The binder covers a patch of a regulatory helix-turn-helix LysR family protein from Alphaproteobacteria, where two helices lie beside a short strand. The binder is a nanobody (VHH) of 121 residues, and the target sequence may represent just one domain of its protein.

Target: MRDINIKAIEYFESVARLGSVTKSAEELGVSPSAVSQQIRHLETQFGVKLFRREKRRLTLTQDGEILFQTAAQAFGALRNVRSAITRQRDLRNLIIRVSPSFGVRWLGPRIAGFLADNAEWNIRIDARAGKTVA

Starting design: QVQLVESGGRLVQTGGSLRLSCAASGDISGTLFMGWFRQAPGKEREFVAAIHRLVDEPYYADSVAGRFTISRDNAKNTVALQMNSLKPEDTAIYYCAALGVGVDIADVVYWGQGTQVTVSS

Here is the predicted structure of the unmutated complex.
């Protein structure tokens, strides 16, 4: 971990995901030259090329593809965790679709009991008939 | 050797729908996007849509956004273009492409041979 520049891996992931050094620089809040420099440093540190240049176009090497798959998964997971933490603050949400009579007479009172002990949940009962069921 | 084979091009009426498919054979590792370009008679080849091979990141030209949907099946190295609400202006030869890092025509590494789409009035 200490010997690997996580910032450089983040820059690499952004370029490979977005397909553009310029768009990656915008996403990361840095200059395009800073992005390119960090990727070159990463290649030096790993001792492998991650991109291949061919007739003015850029492709991913096999090593680059391996790194990107792991990096995209890791950073994607971190972005999802941030969203999940934020959503927890806005309460957990559950939508239960039931017939009108079941919702009013049976399910509603039992959900009220559940919410008394689990106030972080936001439960909505959708008691409309399945007219829009697809 | 990499070969891209398109299918599904045909004549349809204005307002109709059509699905194009493209299958890649050979080793397309190193490319990051697959997508579609089109060339109308007397015009230059233009970008239509592309999708990232490894993550769900689709891209569309403004002229087709909301009407066309690109999708992929990584197990078969295939990409599909669902075209809805077709207009006479969509008449063109549609080319499948595998692209490197980017979605511009300059980033294309491999081209298919094309499939004709004709939208009648």

Residues are numbered sequentially along each chain, without an antibody numbering scheme. All structures and outcomes here come from structure prediction, and no binding has been measured.

In the starting design, CDR1 makes a backbone hydrogen bond from G30 to target L60, while its L32 rests on target A16 and L60 and its F33 on target G19. CDR2 faces the helices, with H52, L54 and V55 gathered around target F68. CDR3 follows the strand at target R57 to T59. Each round changes the binder and is compared with the reference, the best design up to that point.

Round 1 introduces L54F/D107M, which comes out far ahead in the prediction. In CDR2, L54 lay against target F68 alone, whereas the broader ring of F54 also covers E65 and Q69. In CDR3, D107 only grazed target R57, but M107 packs against R57 and L58. Binder L32 also gains contact with target F68. Both new side chains plausibly bury more surface, although their contributions cannot be separated. This design becomes the reference.

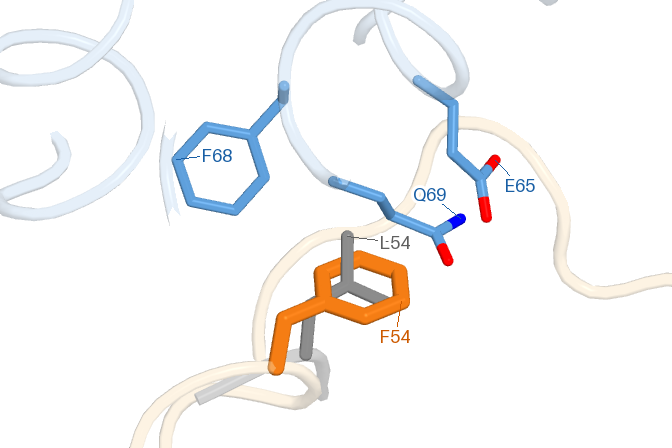
L54F beside target E65, F68 and Q69, with the old side chain in gray, the new one in orange and target residues in blue. Dashes in these pictures mark polar contacts in a single prediction; the text follows the consensus of the predictions, so the two can differ.

Round 2, L32A/R53T, is predicted to be severely damaging, and no reliable binding pose emerges. In the reference, L32 of CDR1 lies on target A16, L60 and F68, and R53 of CDR2 forms a salt bridge with target E65. Alanine offers less nonpolar surface and threonine has no charge, so either could be responsible.

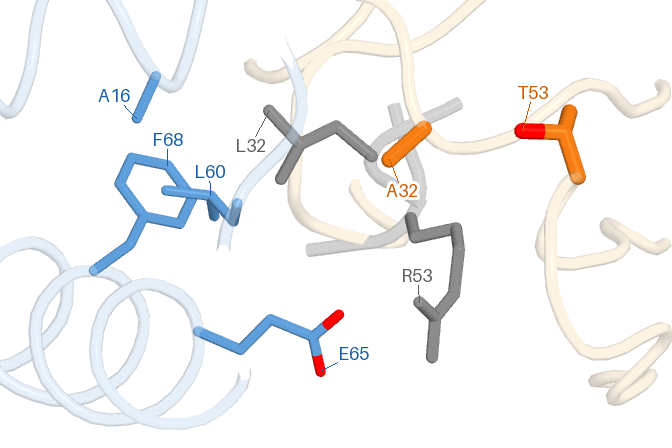
L32A/R53T with target A16, L60, E65 and F68.

In round 3, S29R/E57D comes out behind in the prediction. S29 of CDR1 skims target E65, and arginine merely skims Q62 as well, forming no salt bridge. In CDR2, E57 was packed and charge-paired with target R17, while the shorter aspartate holds no consistent contact. That loss may explain the result, despite a new contact between binder V101 and target V15.

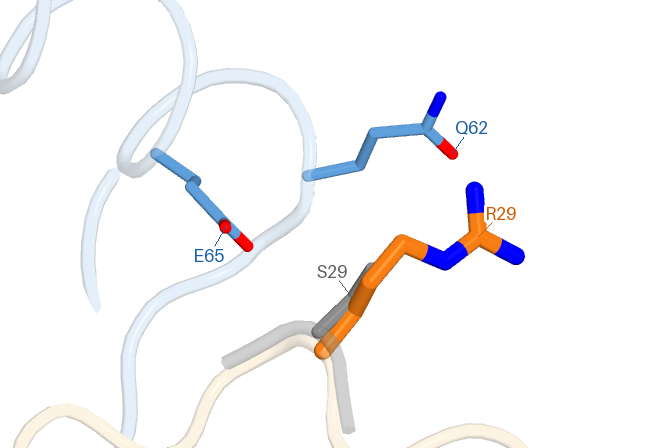
S29R near target Q62 and E65.

G100P, in round 4, falls far behind in the prediction and leaves the pose uncertain. G100 of CDR3 only brushes target L58 and T59, but its neighbor V101 hydrogen-bonds to the backbone of L58. Proline restricts backbone angles and may keep the loop from lining up with the strand.

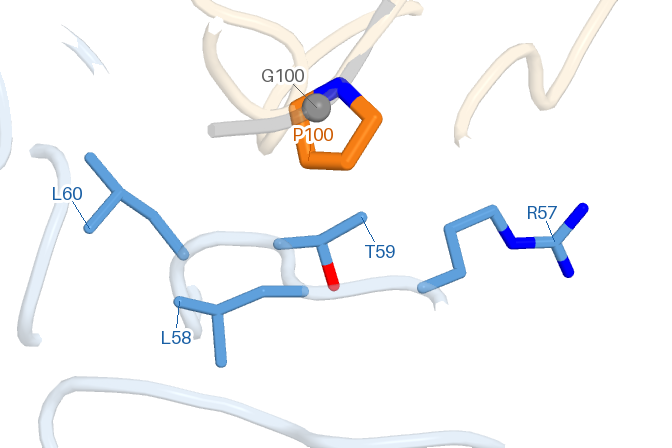
G100P overlaid on the reference pose, with target R57, L58, T59 and L60.

Round 5 combines S29R/V109I and is predicted to be damaging. R29 again makes only glancing contacts. In CDR3, V109 rested on target R57, and the larger isoleucine sits on T59 instead. Binder L32 loses target F68 and binder M107 loses target L58, which suggests a small shift in fit. S29R has now appeared in two losing pairs, though never alone.

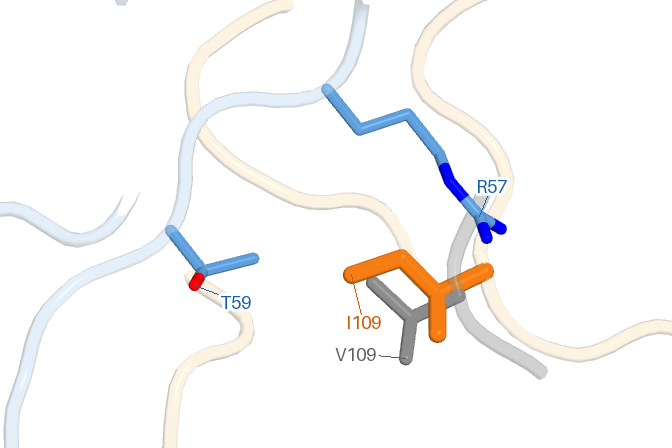
V109I with target R57 and T59.

With F54L/V101I in round 6, the design comes out far behind, without a dependable predicted pose. Leucine gives up the ring that covered target E65, F68 and Q69. V101 of CDR3 nestles among target G19, F51, L58 and T59, where an extra carbon may not fit. The starting design docked with L54, which casts some suspicion on isoleucine.

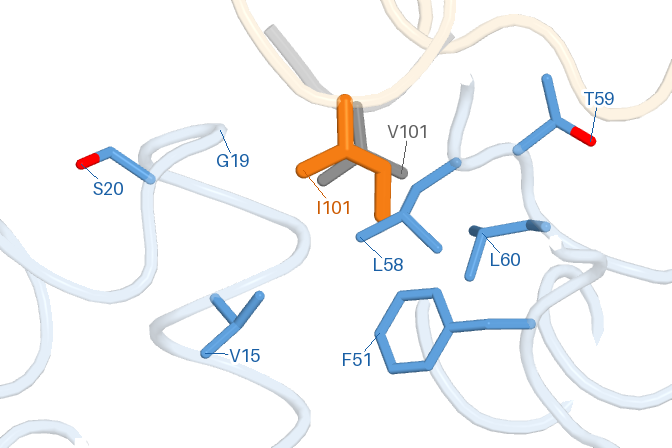
V101I among target V15, G19, F51, L58, T59 and L60.

Round 7 tests L32I/R53K, and the predicted damage is large, with no settled pose. Isoleucine branches closer to the backbone than the leucine lying on target A16, L60 and F68. Lysine keeps the charge that paired with target E65 but lacks arginine's reach and forked hydrogen-bonding group. Preserving general chemical character at both positions is evidently not enough.

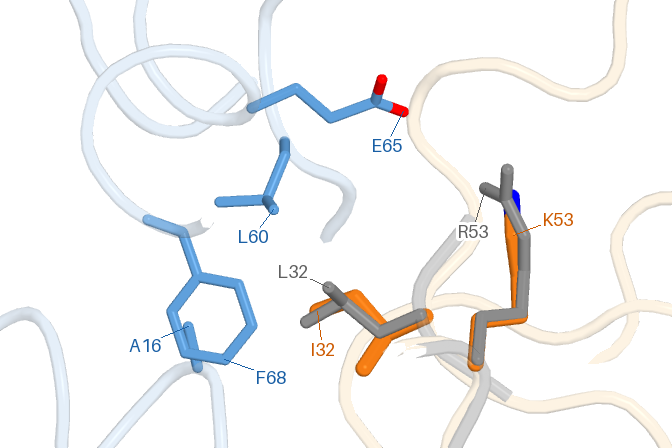
L32I/R53K with target A16, L60, E65 and F68.

A106E, in round 8, is predicted to be tolerated, finishing about level with the reference. A106 of CDR3 hardly reaches target R57, while glutamate forms a salt bridge with R56 in the adjoining loop. An exposed ion pair may gain little over contact with water. The change is not adopted in this round.

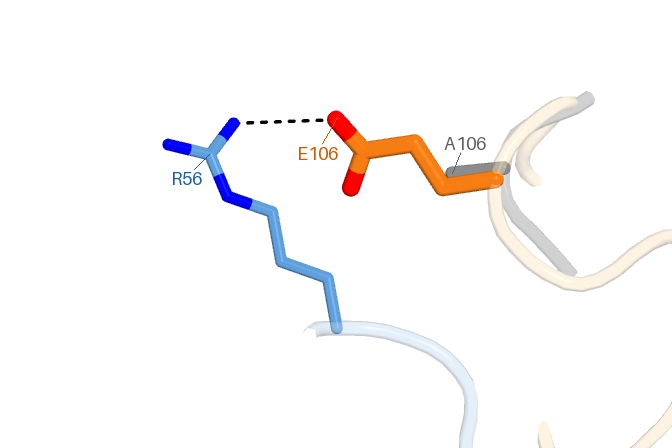
A106E beside target R56.

Round 9, V101I/G102A, lands far behind in the prediction, and the binder has no trustworthy placement. Both changes add bulk to CDR3 near target G19, which V101 packs against and G102 lightly touches. V101I is common to this round and round 6, consistent with a tight pocket, although alanine could also distort the loop.

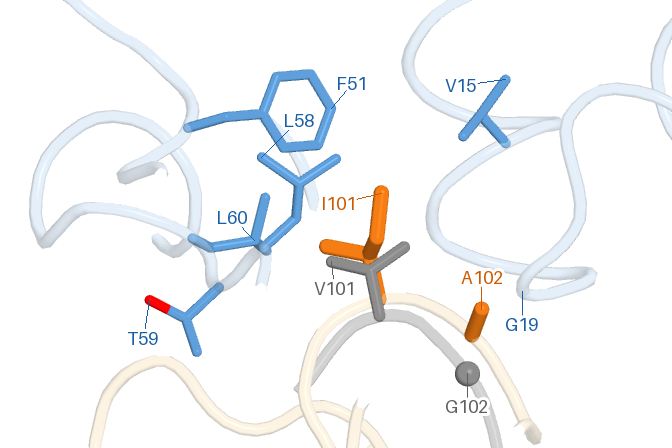
V101I/G102A with target V15, G19, F51, L58, T59 and L60.

In round 10, G30D/A106I is predicted to be highly damaging and yields no clear pose. The backbone of G30 in CDR1 hydrogen-bonds to target L60 and E65, so aspartate could crowd this close approach and repel E65. Isoleucine adds branched bulk where A106 grazed target R57. Since position 106 accepted glutamate, G30D is the likelier cause, though it is not isolated.

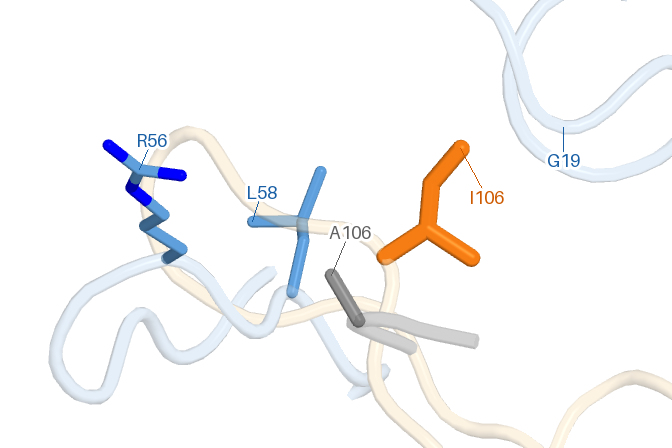
A106I overlaid on the reference pose, with target G19, R56 and L58.

L32R alone, in round 11, comes out far behind, again with an unresolved predicted pose. The leucine occupies a nonpolar patch formed by target A16, L60 and F68. A long, charged side chain would probably be hard to bury there.

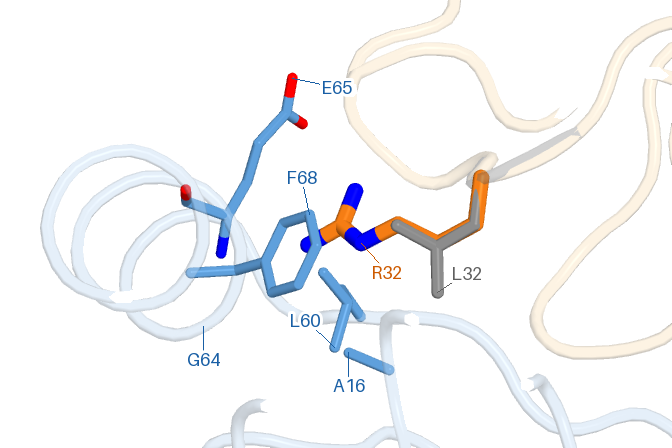
L32R overlaid on the reference pose, with target A16, L60, E65 and F68.

Round 12 brings A106F/V109N, a pair predicted to be very damaging, with no convincing pose. Phenylalanine puts a large ring where A106 scarcely met target R57, and polar asparagine replaces the valine packed on that arginine. Crowding, lost nonpolar contact or both could disturb CDR3.

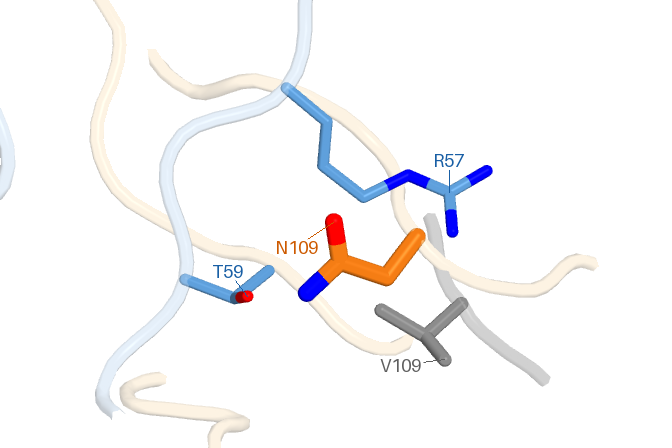
V109N with target R57 and T59.

P58T, in round 13, is predicted to be advantageous. Neither proline nor threonine at this CDR2 position holds a steady contact with the target. However, neighboring binder Y59 gains a hydrogen bond to the backbone of target L18, and binder V101 now reaches target L60. Removing proline may free the backbone to settle more favorably. P58T is carried into the new reference.

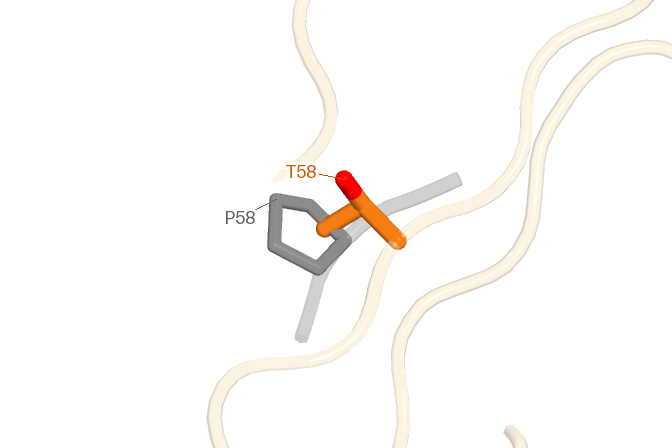
P58T, with no target residue close enough to be drawn.

Round 14 pairs L32A/A106E and comes out ahead in the prediction, so both changes join the reference. A32 only brushes target A16 and L60 and no longer reaches F68. E106 packs against target R56, this time without a salt bridge. Binder V101 gains target V15, while binder E57 loses its packing and salt bridge with target R17. The contacts do not readily explain the gain, and neither change can be credited alone. Because alanine is acceptable here, R53T becomes the stronger suspect in round 2, although the surrounding sequence differs.

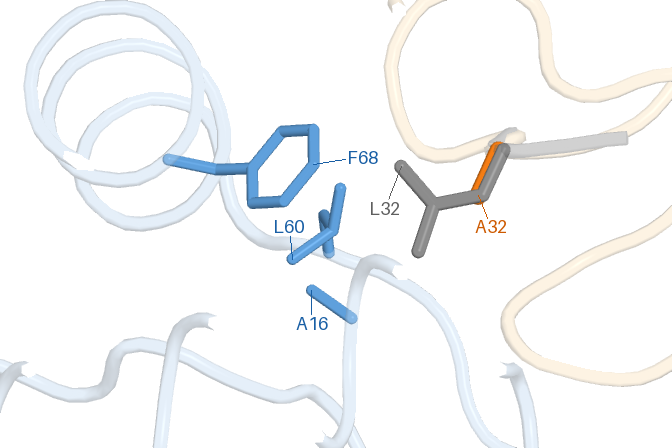
L32A with target A16, L60 and F68.

In round 15, F33M/F54L comes out far behind in the prediction. F33 of CDR1 lay on target G19, whereas flexible methionine only skirts A16 through G19. L54 keeps target E65 and F68 but loses Q69. Binder V101 loses target L60, and the hydrogen bond from binder Y59 moves from target L18 to R17. Binder E57 recovers its salt bridge with R17, which apparently cannot offset the loss of both rings.

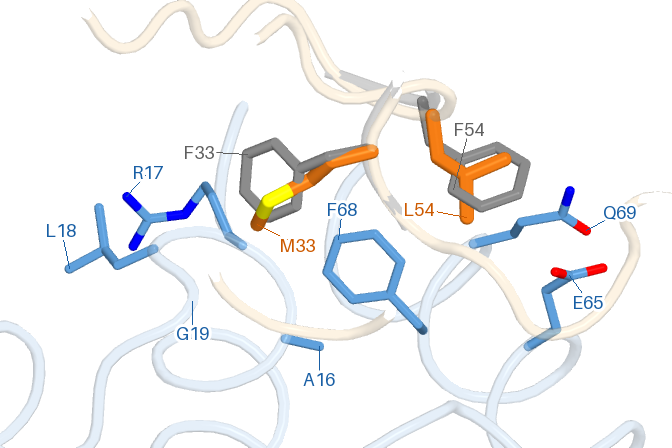
F33M/F54L with target A16, R17, L18, G19, E65, F68 and Q69.

For F33N/M107D in round 16, the predicted damage is severe and the pose is indeterminate. Asparagine removes the flat face covering target G19, and aspartate replaces the methionine packed on target R57 and L58. Both trade nonpolar surface for a short polar group. The starting design docked with D107, so that change may not be the whole explanation.

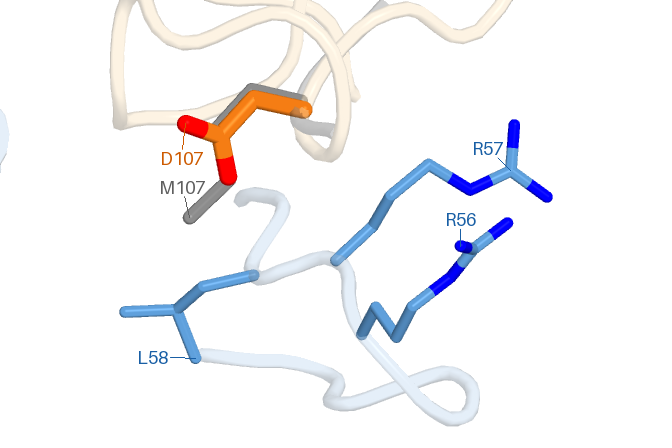
M107D with target R56, R57 and L58.

Round 17 makes the single change H52Y, which drops far behind in the prediction and gives no reliable pose. H52 of CDR2 sits between target R17 and F68 and hydrogen-bonds to the backbone of A16. Tyrosine is probably too long to fit there and make the same bond.

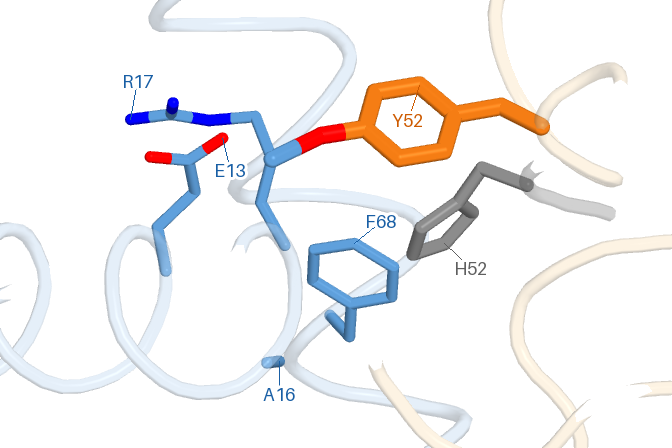
H52Y with target E13, A16, R17 and F68.

G30M, in round 18, is also predicted to be strongly damaging, leaving no well-defined pose. The backbone of G30 approaches closely enough to bond with target L60 and E65. Together with round 10, this suggests that the position needs glycine's small size or backbone freedom.

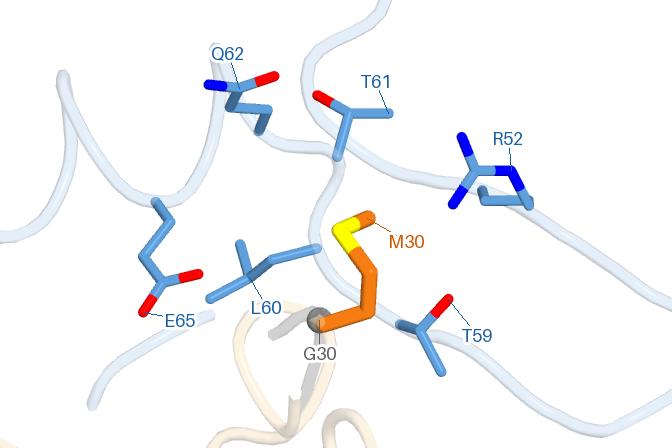
G30M overlaid on the reference pose, with target T59, L60, T61, Q62 and E65.

The best design overall is that of round 14, carrying L32A/L54F/P58T/A106E/M107 in place of the original residues, the last of these from D107M. It comes out far ahead of the starting design in the prediction, with a confidently modelled interface.

Final design: QVQLVESGGRLVQTGGSLRLSCAASGDISGTAFMGWFRQAPGKEREFVAAIHRFVDETYYADSVAGRFTISRDNAKNTVALQMNSLKPEDTAIYYCAALGVGVDIEMVVYWGQGTQVTVSS

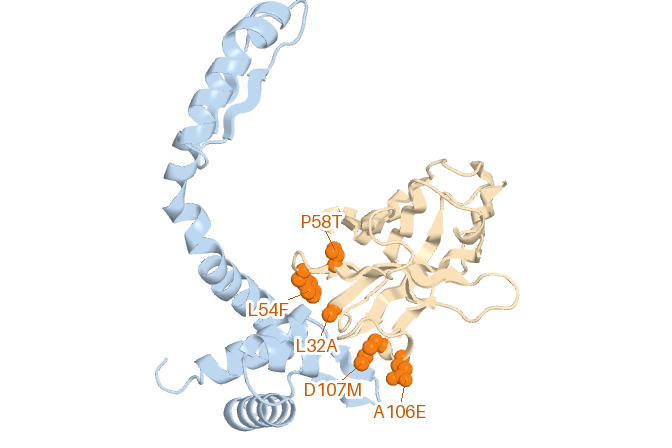
The final complex, with the target in pale blue, the binder in pale orange and side chains that differ from the start as orange spheres.

On this target, the predictions favor a binder that follows the strand with its backbone and covers the helices with rings. Along the strand, binder G30 bonds to target L60, V101 to L58 and V108 to R57. The valine at 101 fills a largely nonpolar pocket, while M107 and V109 lie against target R57. Over the helices, the favored residues are H52 at target A16, R53 paired with E65, F54 and V55 on F68, and F33 on G19. Threonine does better than proline at binder position 58, apparently by helping Y59 reach target L18. Position 32 accepts leucine or alanine and position 106 accepts glutamate, but salt bridges to target R17 and R56 appear optional.

The clearest things to avoid, each tested alone, are methionine at binder position 30, arginine at 32, tyrosine at 52 and proline at 100. On the weaker evidence of paired changes, the predictions also disfavor enlarging V101, replacing R53, V109 or M107, introducing arginine at 29, and giving up the rings at 33 and 54.